The target is a tetratricopeptide repeat protein from Methanomicrobiales.

Target sequence: MQKKIMSISPDAQYFFRLALDAEAGENPQSVLEYFDRAIAMEPAYASAWNEKANFLDQMGELDMALVCYDRALTIDPNAAEAWFNKGLTLKKMGRDEDAVSCINRGIELAIG

Starting nanobody (VHH), numbered sequentially along the chain: EVQLVESGGGLVQAGGSLRLSCVASGITISTHVMAWYRQPPGNERDWVATIASDGTEYADSVKGRFTVSRDNAKNTLYLQMNSLEPEDTATYYCWDTMYDIWGQGTLVTVSS

The predicted pose of the binder on its target:
């Protein structure tokens, strides 16, 4: 079944922007809720999944961060930043071989 | 095992009402951003409603007719659908955006 919408809805983008702005503040729960509200409206919002993953990693929620990176990469397999960031999270978890694989993939995408 | 299970679908005449339930097991959904989606026959999934800790959102096509709510004691998400139209015919899915888990869906058929 083919998607008919090629762009991210303005409401989803609004919540995504609120999440990014809230990261500068002090309320981690609000940040996650804003990302999730954007994602709820647009499940194919790769940037929202990636930034949610980055935030989860910063909070030490490494397993959840990997889930979110994988969603972002399913949507956009060519997202070099998501590959790099997934690799960094994997290294924190002690999964060095997997981490190197992801980082190398990110390098390949950024060069090419 | 982590599951979301929808129920309450069925055949209803135009103008009628149905209440859908989504029972969560293996996770607690009380603070999660949850969503209802629907997939009309032969079409893509469309966003219907979102419930967050500080509010709810609805697609324009269902505003004033549908209400999302949850019962935290029962770990259950609801969708009250009033004034149903044939265009509301779809398989309805609940979605936990925190863990990216979908239910199996429940079919709603609205006859004219």
């Amino acid at each position: 079944m083919q998607k008919k919408i090629m762009s991210i809805s303005p409401d989803a983008q609004y919540f995504f922007r609120l999440a990014l702005d809230a990261e500068a503040g002090e309320n981690p729960q609000s940040v996650l809720e804003y990302f999730d509200r954007a994602i709820a409206m647009e499940p194919a919002y790769a940037s929202a999944w990636n930034e949610k993953a980055n935030f989860l990693d910063q909070m030490g929620e490494l397993d959840m961060a990997l889930v979110c990176y994988d969603r972002a990469l399913t949507i956009d397999p060519n997202a070099a930043e998501a590959w790099f960031n997934k690799g960094l999270t994997l290294k924190k978890m002690g999964r060095d071989e997997d981490a190197v694989s992801c980082i190398n993939r990110g390098i390949e995408l950024a060069i090419g | 095992e982590v599951q979301l299970v929808e129920s309450g679908g069925g055949l209803v005449q135009a103008g009628g009402s149905l209440r859908l339930s989504c029972v969560a097991s293996g996770i607690t959904i009380s603070t999660h951003v949850m969503a209802w989606y629907r997939q009309p026959p032969g079409n893509e999934r469309d966003w219907v409603a979102t419930i967050a800790s500080d509010g709810t959102e609805y697609a324009d096509s269902v505003k004033g007719r549908f209400t999302v709510s949850r019962d935290n004691a029962k770990n259950t998400l609801y969708l009250q659908m009033n004034s149903l139209e044939p265009e509301d015919t779809a398989t309805y899915y609940c979605w936990d955006t925190m863990y990216d888990i979908w239910g199996q869906g429940t079919l709603v058929t609205v006859s004219s």

All structures and effects of edits are inferred from a computer model's predictions, not measured.

## Mutant 1: positions 52 and 100

The binder edits A52->V in CDR2 and D100->N in CDR3 sharply decrease predicted affinity relative to the starting design, our first baseline. Originally, A52 rests against target R37, while D100 touches target W49 and forms a salt bridge with target R71. The model cannot place the mutant reliably. Added bulk at 52 or lost charge at 100 could be responsible.

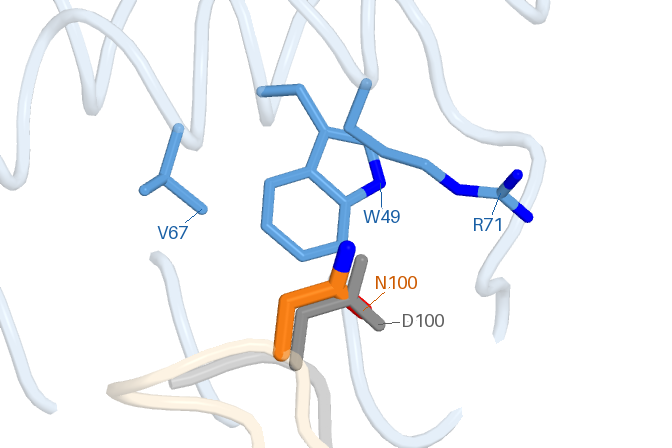
D100->N beside target W49, V67 and R71, with the old side chain gray, the new one orange and target residues blue. Dashes in these pictures mark polar contacts in a single prediction; the discussion ignores those that don't recur across predictions.

## Mutant 2: position 97

With T97->H in CDR3, the binder greatly underperforms in silico. T97 lies against target D36 and A40 and makes a backbone hydrogen bond with target K52. No dependable complex emerges with histidine, whose ring may fit poorly against the target helix.

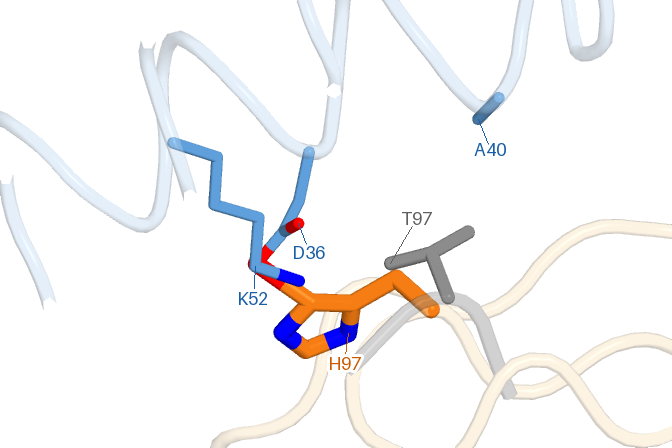
T97->H with target D36, A40 and K52.

## Mutant 3: position 57

The CDR2 edit E57->W is predicted to weaken binding severely. Glutamate touches target F15 and M41 while pairing with target R37. Tryptophan might seem suited to the two hydrophobic neighbors, but the binder's placement becomes uncertain, plausibly because the indole is too large and cannot replace the salt bridge.

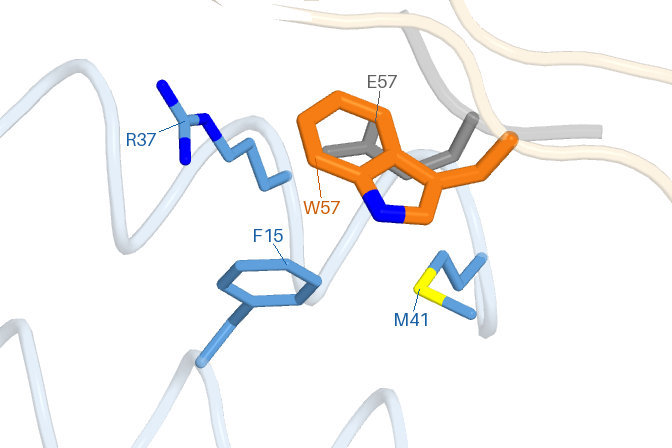
E57->W with target F15, R37 and M41.

## Mutant 4: position 35

A35->S in CDR1 makes the nanobody far less likely to bind, by the model. Alanine only grazes target A40, and the mutant has no trustworthy bound structure, so the contacts do not explain the loss.

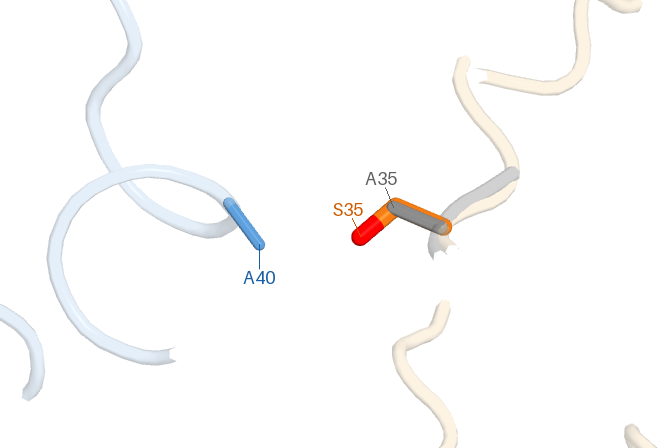
A35->S near target A40.

## Mutant 5: position 54

After D54->T in CDR2, predicted affinity is essentially unchanged. Aspartate forms a salt bridge with target R37 but sits near the like charge of target E33. Threonine hydrogen-bonds to both. Binder A52 also gains contact with E33, while binder S53 loses a hydrogen bond to it. These gains and losses appear to cancel, and the baseline keeps D54.

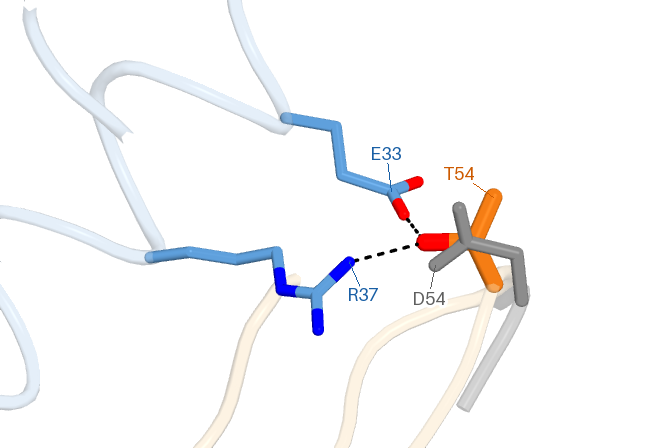
D54->T with target E33 and R37.

## Mutant 6: position 52

Predicted affinity decreases steeply with A52->D in CDR2. Because alanine touches target R37, an acid might be expected to add a salt bridge, yet the model finds no convincing arrangement. Another carboxylate may be unwelcome so near binder D54 and target E33, or space may be short.

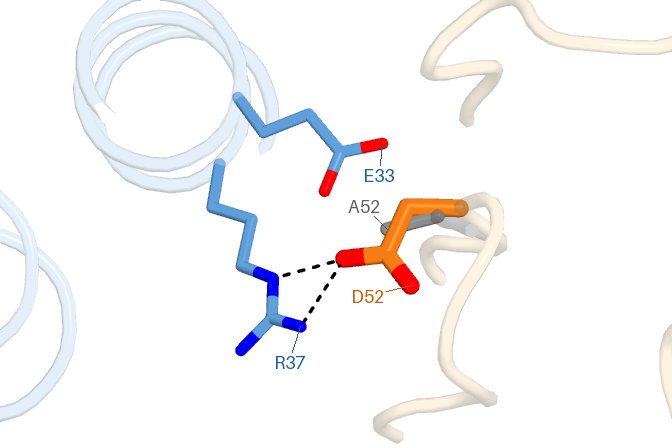
A52->D with target E33 and R37.

## Mutant 7: position 54

The CDR2 mutant D54->Y underperforms the baseline in silico by a wide margin. It gives up the charge that pairs with target R37, and its new contacts cannot be assigned. Since uncharged threonine is tolerated here, tyrosine's bulk is a likelier cause than lost charge alone.

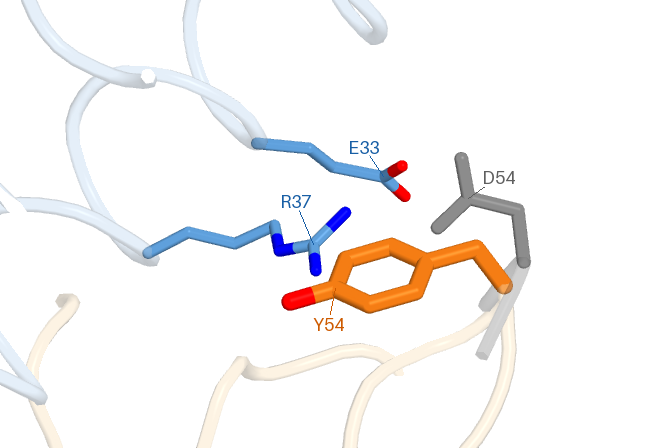
D54->Y with target E33 and R37.

## Mutant 8: positions 57 and 98

Together, E57->D in CDR2 and M98->Y in CDR3 are predicted to strengthen binding. D57 preserves the salt bridge with target R37 and the packing against target F15 and M41. Y98, like methionine, meets target M64. With the partners unchanged, the contacts offer no clear explanation, though less flexible side chains may help. Neither edit can take sole credit, and both enter the baseline.

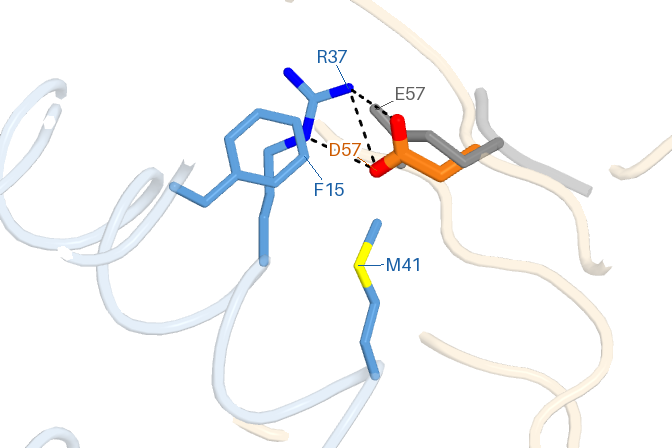
E57->D with target F15, R37 and M41.

## Mutant 9: positions 55 and 100

Combining G55->Y in CDR2 with D100->E in CDR3 leaves the nanobody much less likely to bind, by the model. G55 just brushes target R37, while D100 lies against target W49 and R71 and pairs with the arginine's charge. The mutant's position is unresolved. Tyrosine could distort CDR2, or the longer acid could misalign the salt bridge.

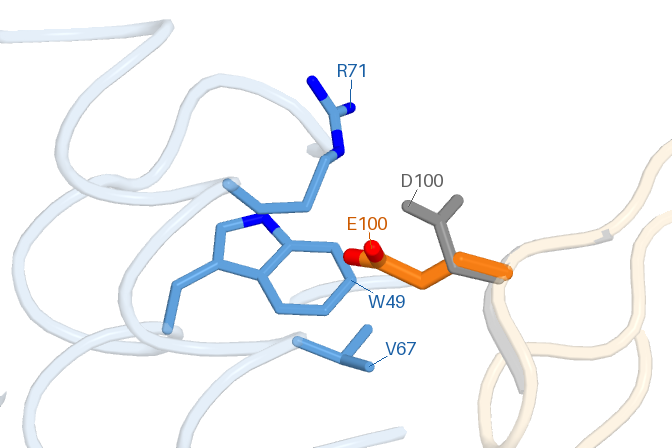
D100->E, overlaid on the baseline's pose, with target W49, V67 and R71.

## Mutant 10: position 95

With W95->V in CDR3, predicted affinity increases. Tryptophan spans target I39, A40, P43 and W49, whereas valine makes no persistent target contact. Elsewhere, binder W47 gains contact with target A40 as binder T50 and T97 lose it, and binder Y98 reaches target L56. Removing the large ring may let its neighbors settle more favorably, so a residue with broad contacts can still be worth replacing. V95 is carried forward.

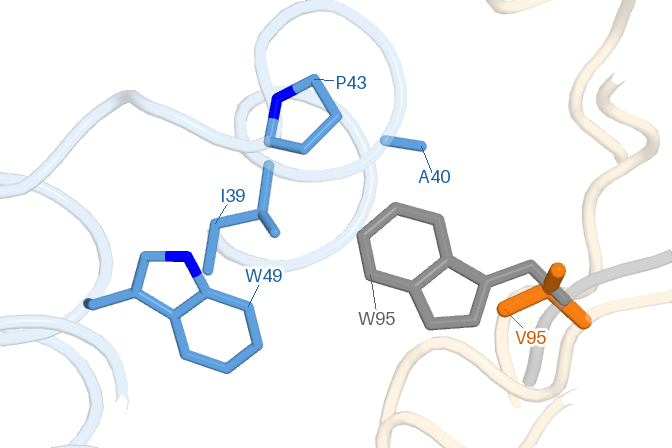
W95->V with target I39, A40, P43 and W49.

## Mutant 11: position 97

The CDR3 mutant T97->I outperforms the baseline in silico. Isoleucine keeps threonine's contact with target D36 and regains target A40, although the backbone hydrogen bond from this position to target K52 disappears. Binder Y98 now leans against K52. A branched aliphatic side chain probably suits the methyl group of A40 better than a hydroxyl or histidine's polar ring does. I97 joins the baseline.

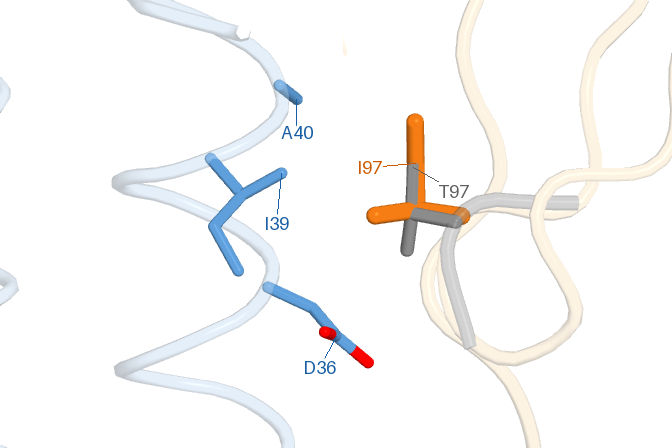
T97->I with target D36, I39 and A40.

## Mutant 12: positions 33 and 97

V33->F in CDR1 and I97->V in CDR3 together are predicted to weaken binding greatly. In the baseline, V33 nestles among target E33, D36 and R37, and I97 covers target D36 and A40. The mutant yields no reliable complex. Phenylalanine may crowd the helix, or valine may fall short of it, but the effects cannot be separated.

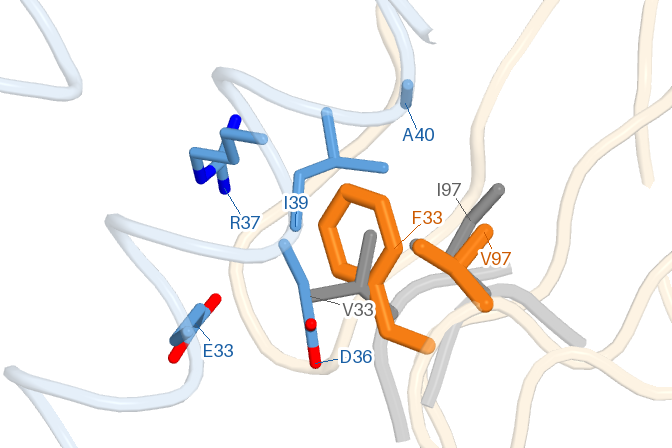
V33->F and I97->V with target E33, D36, R37, I39 and A40.

## Mutant 13: position 53

S53->F in CDR2 brings a large decrease in predicted affinity. Serine engages target E33 through backbone and side-chain hydrogen bonds. With phenylalanine, the model settles on no clear binding mode, perhaps because a bulky nonpolar ring replaces a hydroxyl suited to that acidic partner.

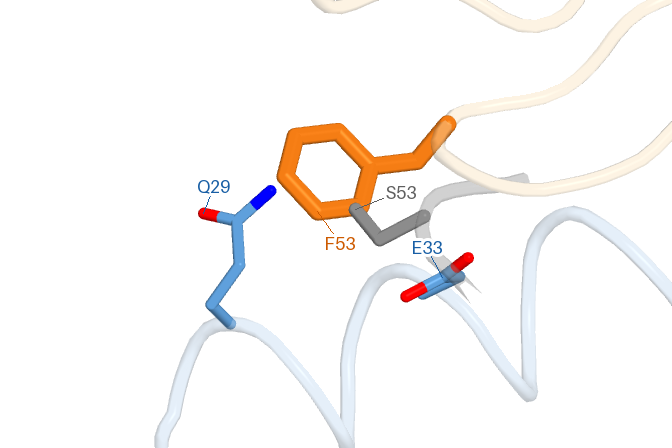
S53->F with target Q29 and E33.

## Mutant 14: position 98

The CDR3 reversion Y98->M underperforms in silico. Tyrosine lies against target K52 and M64 and makes a backbone hydrogen bond with K52, whereas methionine only skims those residues and target D36. The broad ring probably fits the nonpolar stretches of lysine and methionine better. This single edit supports keeping Y98 in the current baseline, but leaves the value of E57->D unknown.

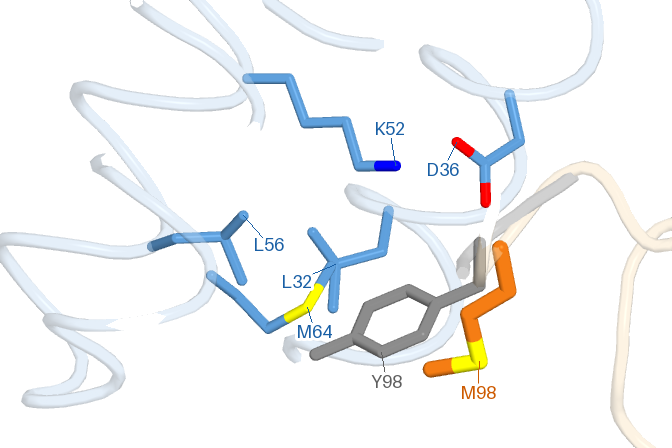
Y98->M with target L32, D36, K52, L56 and M64.

## Mutant 15: position 55

By the model, G55->S in CDR2 makes binding far less likely. Glycine's marginal contact with target R37 does not explain this, and the mutant's contacts are uncertain. The loop may need a backbone shape that favors glycine, which would also fit the result for the pair containing G55->Y.

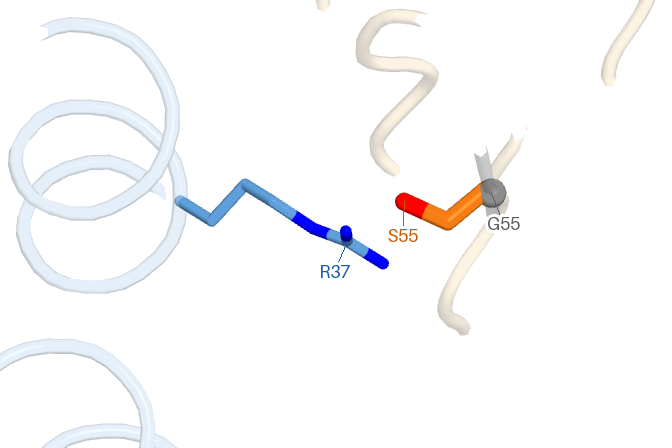
G55->S, overlaid on the baseline's pose, with target R37.

## Mutant 16: position 99

Y99->S in CDR3 leaves predicted affinity about level. Tyrosine rests on target M64, which serine hardly reaches. Binder Y98 and D100 also lose packing against target K52 and R71, respectively. The ring at 99 thus seems dispensable, but with no gain the baseline retains it.

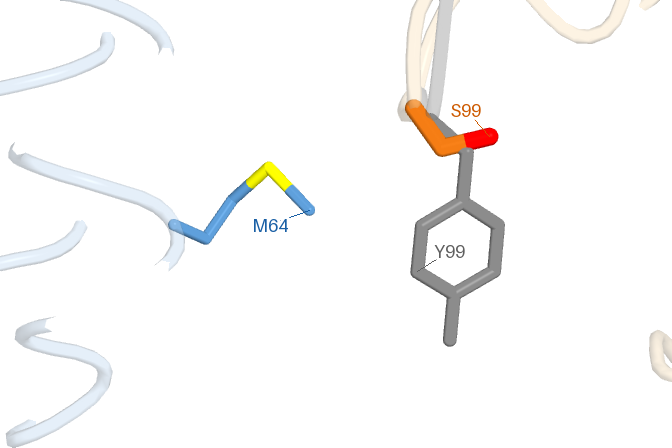
Y99->S near target M64.

## What the predictions favor

The best design overall is mutant 11, which carries E57->D, W95->V, T97->I and M98->Y and far outperforms the starting nanobody in silico.

Final sequence: EVQLVESGGGLVQAGGSLRLSCVASGITISTHVMAWYRQPPGNERDWVATIASDGTDYADSVKGRFTVSRDNAKNTLYLQMNSLEPEDTATYYCVDIYYDIWGQGTLVTVSS

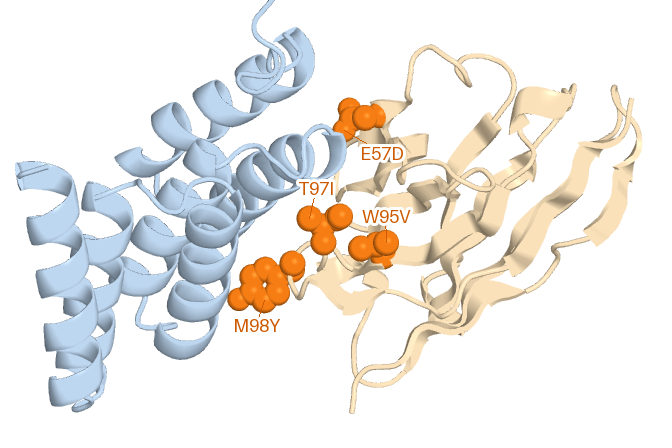
The final complex, with the target pale blue, the binder pale orange and side chains that differ from the start as orange spheres.

The predictions favor a binder that combines nonpolar packing on the target's helices with acids at its arginines. Binder Y37, W47, T50 and I97 surround target A40, with the framework aromatics Y37 and W47 extending to target P43 and M41, respectively. Binder D54 and D57 pair with target R37, and D100 with target R71, although threonine serves about as well at 54.

In CDR3, the model prefers valine to tryptophan at 95, aliphatic isoleucine at 97, and aromatic tyrosine at 98 against target K52 and M64. Position 99 tolerates serine. Near target E33 and R37, the favored design keeps compact residues: V33, A52, a hydrogen-bonding S53 and G55.

The predictions argue against large rings at binder positions 53, 54 and 57, histidine at 97, aspartate at 52, and even serine at 35 or 55. V33->F, A52->V, G55->Y, I97->V and both replacements of D100 appear only in unfavorable pairs, so they merit caution, though their individual effects are unknown.